The target, a phasin domain-containing protein from Chlamydiota (possibly one domain of it): MEPVNPNQPPSYNQEFNQSVELFAKSFQGYQEAGFDAQKRQYEKVMNESLTIMKQAAGAMVNSHLQNLRNQLSDDLGKYMQHPDASTKAKIQEDINQLRNSSH

The starting design, an 88-residue minibinder: EEEEEEEEESAKSGSKLKKIAYRFLRENLEVIEEFKRRRSADEEEEEEEEEEEEEEEEDEDEEEEAAIEWAKSAAKMARELLKDFESS

Backbone model:
């Protein structure tokens, strides 16, 4: 299905883009937070951002964005279990791919 | 005063992102105000300028300042997102 913008409000694509940015900043904040309560706040926001990405990509019927979002979600789960530089770099790459694919 | 976090697919014009951003902003502003309240209780005697002595007095002061900086950064992010969502 092509991304046609007939008469929708501005729009699932913008919502997707903004949820990607919210995730990116929350991920950075999670890494920088020195307190568990702050880490939990960022984690909650990251998970909510992933949910909104899923809903927006689904509404756009865009399986490429759905796949990229699922990849990011998977990498975040790995990072939470074992934070290391390799997984961090993958998450940052996932974010970049999401940004490039949604414009 | 109602708290409904049900899925609202028909109103996906950023409504959920706004709710998340407002809640995140509010929670972080509350953290900042809590720390301000504690600092105000400490300096109620005089209104002197802040001192520029960099001493490692206590780890708790550094942890509190880091928490404040984090909350300020989070609040700024939330305000920018809300502005983008409502810029119409």
């Amino acid at each position: 299905m092509e991304p046609v913008n007939p008469n929708q409000p501005p729009s699932y694509n913008q919502e997707f883009n903004q949820s990607v940015e919210l995730f990116a900043k929350s991920f950075q904040g999670y890494q920088e937070a020195g307190f568990d309560a702050q880490k939990r706040q960022y984690e909650k926001v990251m998970n909510e951002s992933l949910t909104i990405m899923k809903q927006a990509a689904g509404a756009m019927v865009n399986s490429h964005l759905q796949n990229l979002r699922n990849q990011l979600s998977d990498d975040l789960g790995k990072y939470m279990q074992h934070p290391d530089a390799s997984t961090k770099a993958k998450i940052q790459e996932d974010i970049n791919q999401l940004r490039n694919s949604s414009h | 005063e109602e708290e409904e976090e049900e899925e609202e697919e028909s109103a996906k014009s950023g409504s959920k992102l706004k709710k998340i951003a407002y809640r995140f902003l509010r929670e972080n502003l509350e953290v900042i105000e809590e720390f301000k309240r504690r600092r105000s209780a400490d300096e109620e005697e005089e209104e002197e300028e802040e001192e520029e002595e960099e001493e490692e007095e206590e780890d708790e002061d550094e942890e509190e300042e880091a928490a404040i900086e984090w909350a300020k950064s989070a609040a700024k992010m939330a305000r920018e997102l809300l502005k983008d969502f409502e810029s119409s």

The site was mostly helical. It included hydrophobic target residues (L22, Y42, V45 and I52), charged ones such as E15, K25, K44 and E48, and several glutamines, with G34 and F35 in a loop. All structures and outcomes here came from a prediction model and may not reflect real binding.

Every substitution was made in the binder, on the best design so far, called the parent sequence. The starting design was the first parent and had no reliable placement on the target.

## Variant 1

The model suggested that L17Y/I20Q/A67M left affinity lower than before. It put polar groups on two aliphatic positions in the binder's third helix and lengthened a side chain in the fourth. Neither parent nor variant docked convincingly, so no contact could explain the drop.

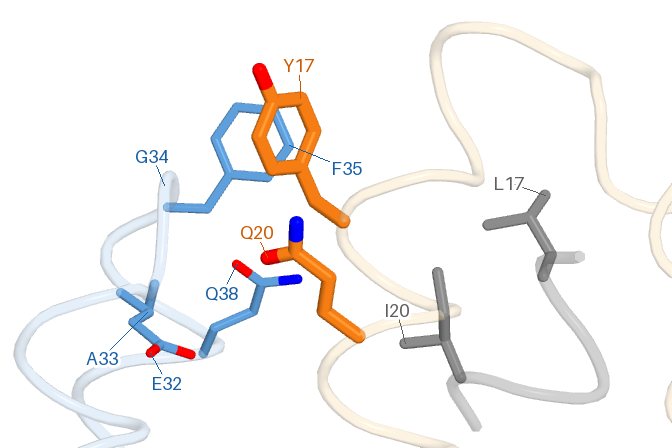
L17Y/I20Q near target E32, F35 and Q38, with the old binder overlaid on the new pose (old side chains gray, new ones orange, target residues blue). Here and below, any dashes link polar atoms that lie close in one sampled model; a bond that most other predictions lack is treated as absent in the text.

## Variant 2

Our model estimated that K12T/I20V/D84K diminished binding. The second helix lost a positive charge, position 20 shrank by a carbon, and the charge at 84 was reversed, all without settling the placement.

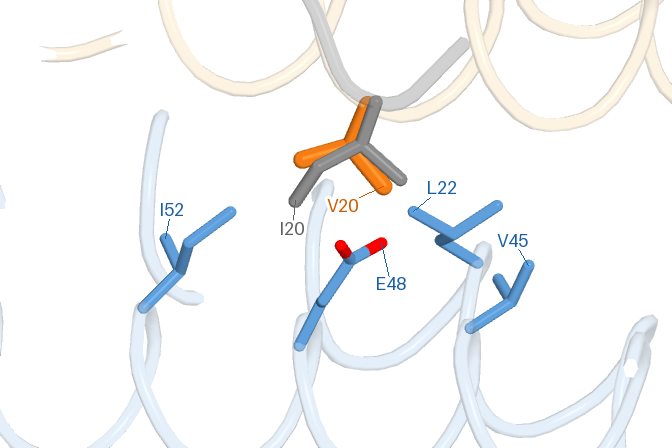
I20V with target L22, V45, E48 and I52.

## Variant 3

For L17M/N28L/E63Y/F85A, the predicted result was a loss in binding. Positions 28 and 63 became more hydrophobic, 17 became more flexible and 85 lost its ring. No dependable interface emerged.

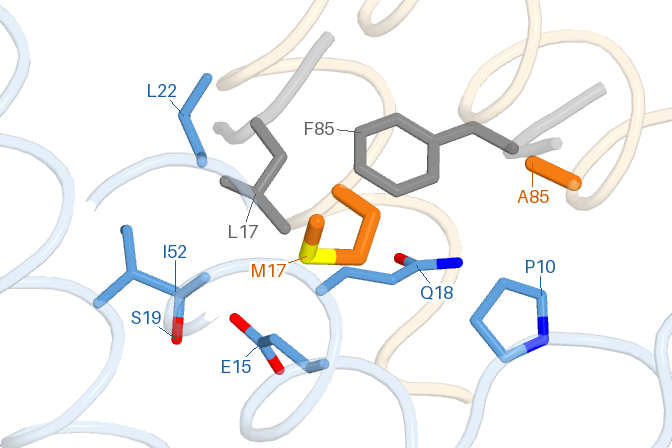
L17M/F85A with target E15, Q18, S19 and L22.

## Variant 4

K12E/L17K/F85A left modelled affinity below the parent's. It reversed the charge at 12, introduced one at 17 and again removed the ring at 85. The binder's position remained uncertain.

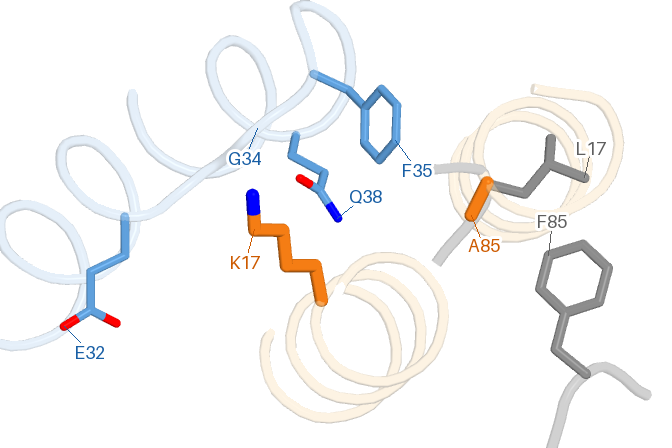
L17K/F85A near target E32, F35 and Q38, with the old binder overlaid.

## Variant 5

G14R/I20M/F24Y/E63H was estimated to weaken binding. Among other things, it replaced the flexible glycine in the loop before the third helix and added a hydroxyl to the ring at 24. There were no trustworthy contacts to interpret.

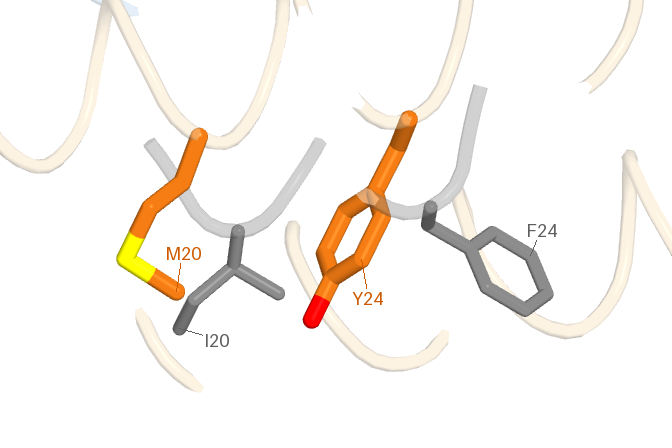
F24Y/I20M with the old binder overlaid and no target residue close enough to draw.

## Variant 6

The prediction for K12R/I20T/F24Y/D84M was also a loss. Positions 20 and 24 both gained hydroxyls, while 12 kept its charge and 84 became nonpolar. The binder still found no definite seat.

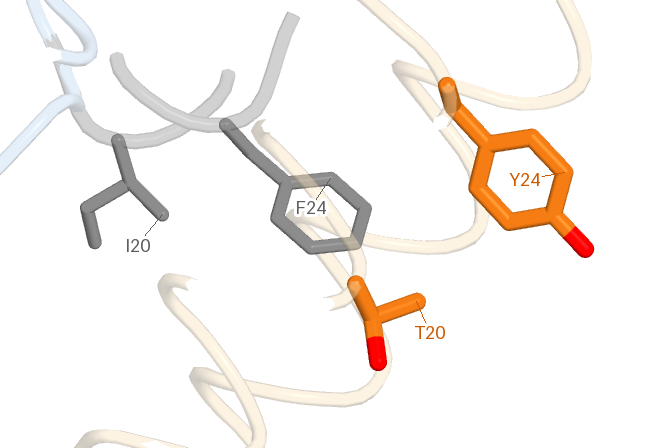
F24Y/I20T with the old binder overlaid and no target residue within drawing range.

## Variant 7

The model suggested that E9R/S13Y/I20H/E63R lowered affinity. Two glutamates became arginines, and rings appeared at 20 and at loop position 13. Making this very acidic binder less negative did not, in this combination, secure a pose.

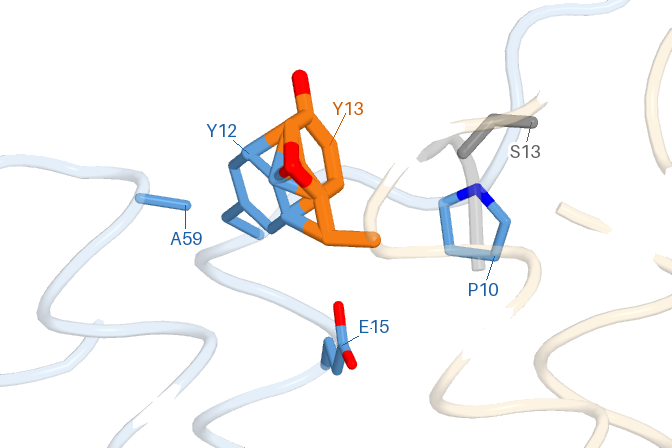
S13Y near target P10, Y12 and E15, with the old binder overlaid.

## Variant 8

By our model's estimate, L17F/R23M/E27R/F85L reduced binding. It exchanged leucine and phenylalanine between positions 17 and 85 and moved a positive charge one turn along the third helix. Docking stayed unresolved.

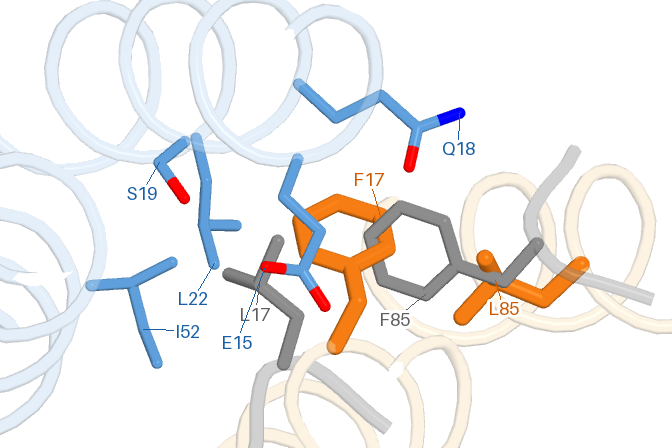
L17F/F85L with target E15, Q18, L22 and I52.

## Variant 9

For A74S, the prediction was essentially no change in binding. The added hydroxyl on the fourth helix left the placement as uncertain as before, and the parent was retained.

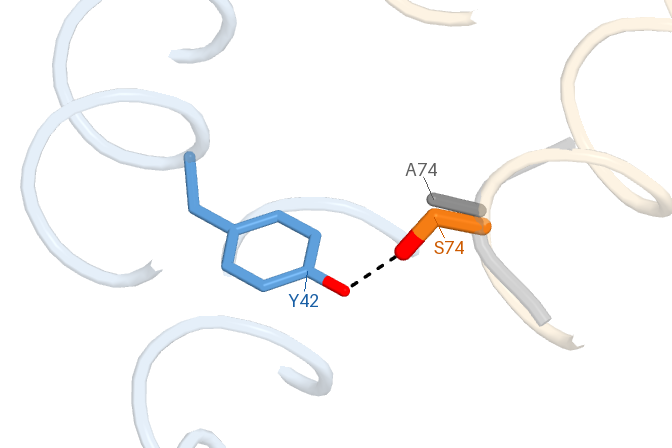
A74S with target Y42.

## Variant 10

K16Y left predicted affinity lower than before. A flexible, positively charged side chain early in the third helix became a neutral ring. The charge may have mattered, though no reliable structure could confirm it.

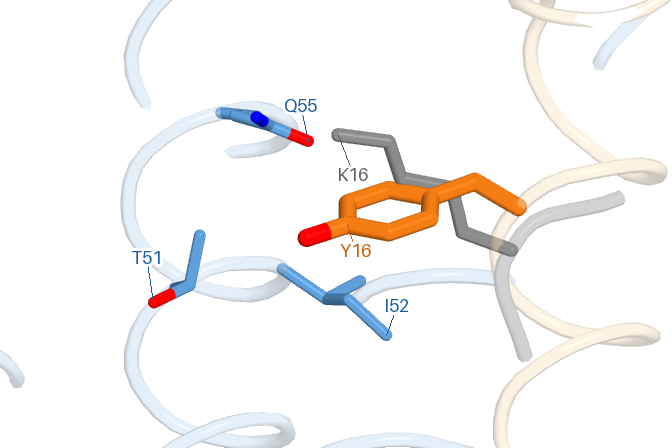
K16Y with target T51, I52 and Q55.

## Variant 11

Our model estimated that L17Y, now on its own, diminished binding. This showed that tyrosine at 17 was unfavorable even without its companions from variant 1, but the ill-defined pose did not reveal why.

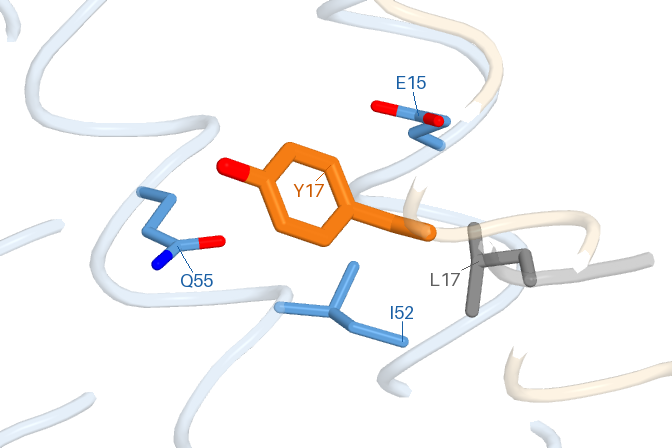
L17Y near target E15, I52 and Q55, with the old binder overlaid.

## Variant 12

The computed outcome for I20F/E63L/A67L was a loss in binding. All three positions received bulky hydrophobic side chains, yet no credible interface formed. The starting design remained the parent.

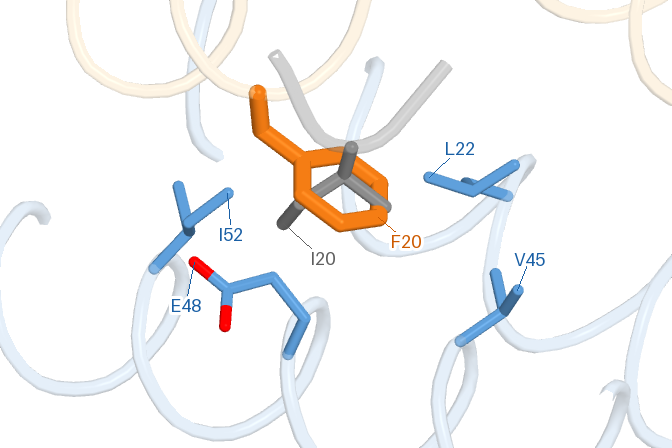
I20F with target L22, V45, E48 and I52.

## Variant 13

The model suggested that K12G/L17N/Y22L/A74G left affinity far higher than before. The binder now docked confidently, and this became the parent sequence.

Binder N17 hydrogen-bonded to the backbone of target E15 and lay against target Q18 and S19. A short amide can reach a backbone group while fitting closely against a polar surface, which may be what the tyrosine, methionine, lysine and phenylalanine tried here could not do. Binder G74 only grazed target Y42, and binder G12 and L22 made no consistent contact. They could still have altered the binder's shape, so the gain belonged to the four substitutions together.

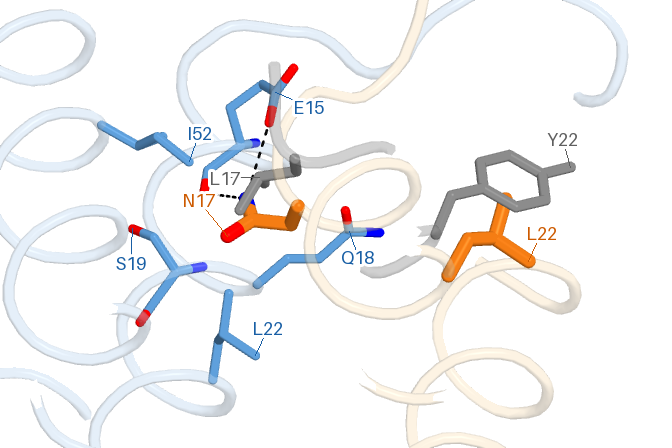
L17N/Y22L with target E15, Q18, S19, L22 and I52.

## Variant 14

A71I was estimated to diminish binding and was dropped. Alanine and isoleucine at this fourth-helix position both merely brushed target Q38. The extra bulk bought no new packing, but the contacts did not explain the loss.

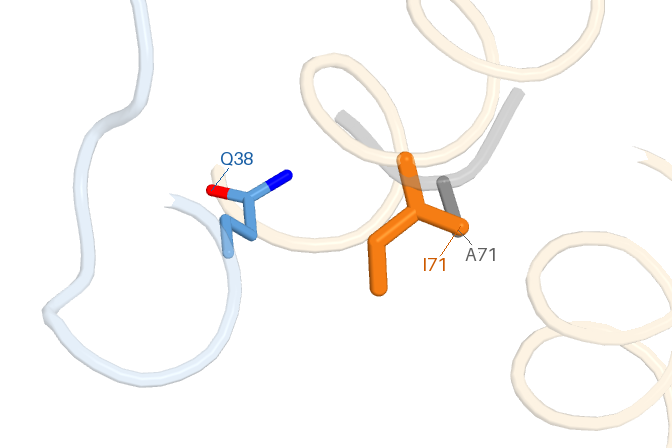
A71I with target Q38.

## Variant 15

For K16R/N28Q/S87A, the prediction was a gain in binding, and all three were carried forward. Binder K16 had rested on target I52 and hydrogen-bonded to Q55. Arginine kept both interactions and added a salt bridge to target E15, as suits a long side chain with a broad, charged tip.

Further along the third helix, N28 had scarcely reached target Q41, whereas glutamine, one methylene longer, hydrogen-bonded to it. Position 87 had no lasting contact before or after. Better reach at 16 and 28 was a plausible explanation, though neither was tested alone.

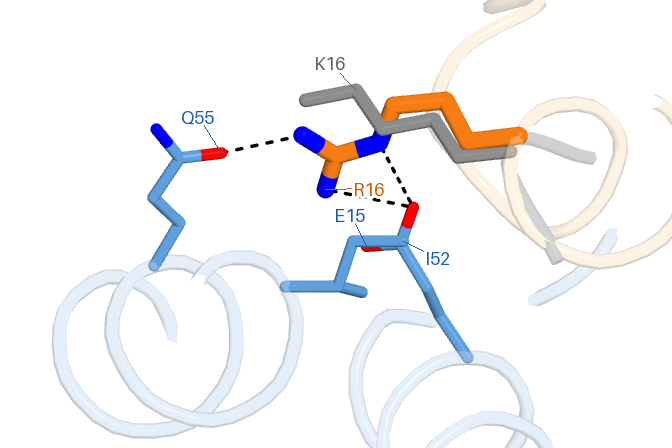
K16R with target E15, I52 and Q55.

## Variant 16

W70K raised modelled affinity above the parent's and was kept. The tryptophan, on the fourth helix, had leaned against target Q38 and Q41. Lysine instead hydrogen-bonded to the backbone of target E32, lay against G34, and used its own backbone to hydrogen-bond to Q38.

Elsewhere, binder Q28 gained a hydrogen bond to target Q38, and binder V31 came to pack against F35. The slimmer side chain probably let this end of the binder settle against the target's loop, where an amine is a natural partner for an exposed carbonyl.

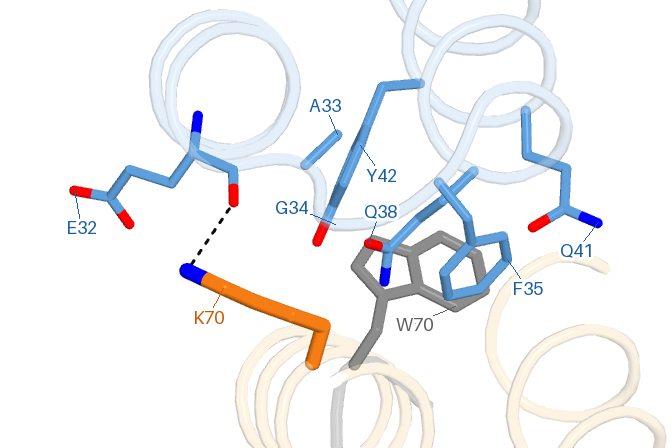
W70K with target E32, G34, F35, Q38 and Q41.

## Variant 17

Our model estimated that I20A/R23W/K70H/S88L diminished binding, so the parent stood. Binder I20 had packed against target L22, V45 and E48, which alanine could hardly reach. Tryptophan at 23 lay against target Q41, K44 and V45 and removed the arginine's like-charge approach to K44, but gave up its salt bridge to E48.

Histidine at 70 kept the contacts with target G34 and Q38 but lost the bond to E32's backbone. Leucine at the binder's C-terminus kept the backbone bond to target Q14 but lost the serine's bond to Q18. Binder R16 also switched its salt bridge from target E15 to E48. Any of these changes could have contributed.

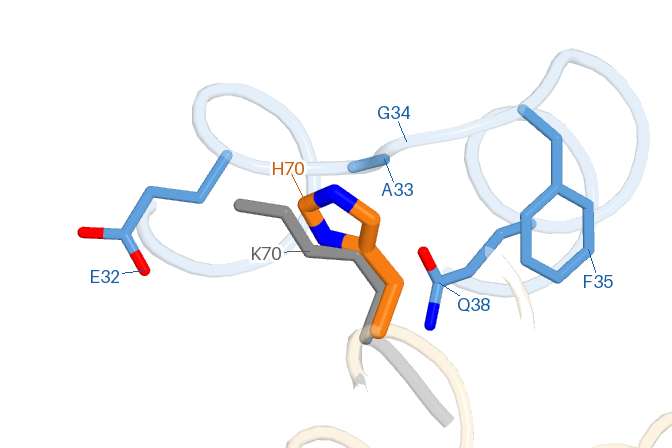
K70H with target E32, G34, F35 and Q38.

## Variant 18

The predicted effect of E62A on binding was about nil, and it was not adopted. Neither side chain at this fourth-helix position engaged the target consistently, which probably explained the indifference.

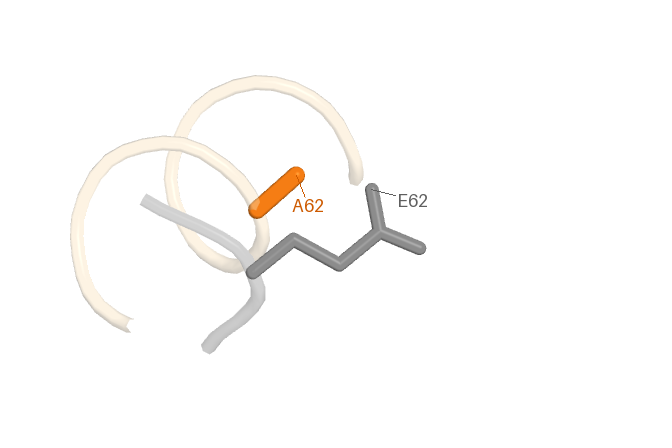
E62A, with no target residue close enough to draw.

## Variant 19

The model suggested that N17M/F24K/F85L left affinity far lower than before. The binder no longer docked reliably, and the variant was discarded.

In the parent, N17 had bonded to the backbone of target E15 and packed against Q18, S19 and L22. Binder F24 had sat on target Q41, Y42 and V45, and F85 on Q18. Methionine lacks the amide for that bond, lysine brought a charge to a largely nonpolar patch, and leucine offered less flat surface. Each was a plausible cause, but their effects could not be separated.

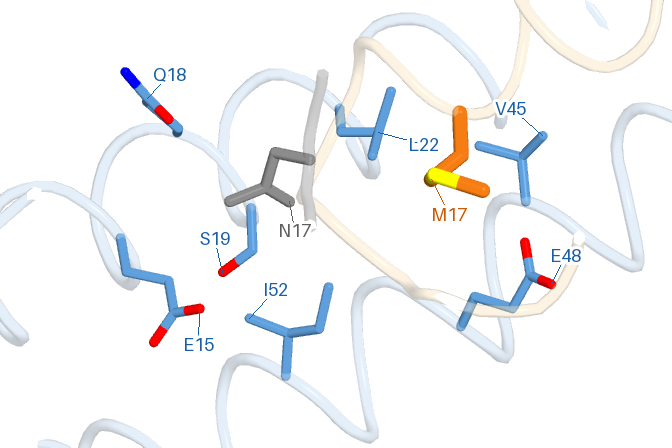
N17M with target E15, Q18, S19 and L22.

## What the target wants

The best design was variant 16, which carried K12G/K16R/L17N/Y22L/N28Q/W70K/A74G/S87A. It had a confident interface and was predicted to bind far better than the start.

Its sequence: EEEEEEEEESAGSGSRNKKIALRFLREQLEVIEEFKRRRSADEEEEEEEEEEEEEEEEDEDEEEEAAIEKAKSGAKMARELLKDFEAS

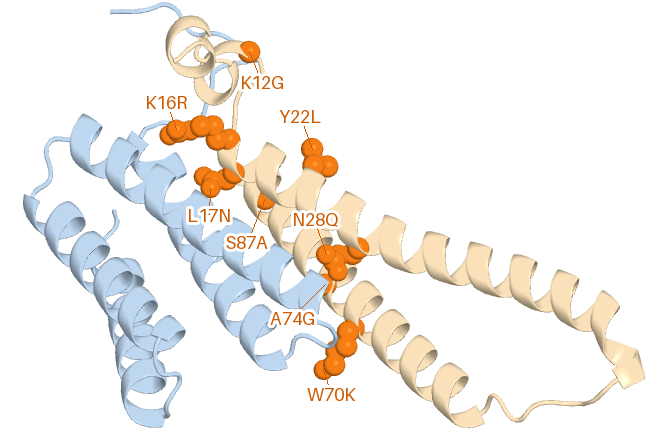
The final complex, with the target pale blue, the binder pale orange and side chains that differ from the start as orange spheres.

The predictions favored a hydrophobic center bordered by polar side chains of the right length. Binder I20 and F24 covered target L22, Y42 and V45. From the fourth helix, M77 packed on target K25 and Y42, L81 on E21 and K25, and F85 on Q18, while binder V31 and A67 met target F35.

Around that center, the model favored a short amide at 17 for the backbone of target E15, arginine at 16 for its carboxylate, and glutamine at 28 for target Q38 and Q41. It also favored a slender lysine at 70 for the backbone of target E32, the only gain traced to a single substitution. Binder R23 and S88 added bonds to target E48 and Q18.

The predictions argued against tyrosine at 16 or 17, isoleucine at 71 and tryptophan at 70. Every variant that replaced I20, F24 or F85 also fared worse, although always alongside other substitutions, so these residues are best kept until tested singly.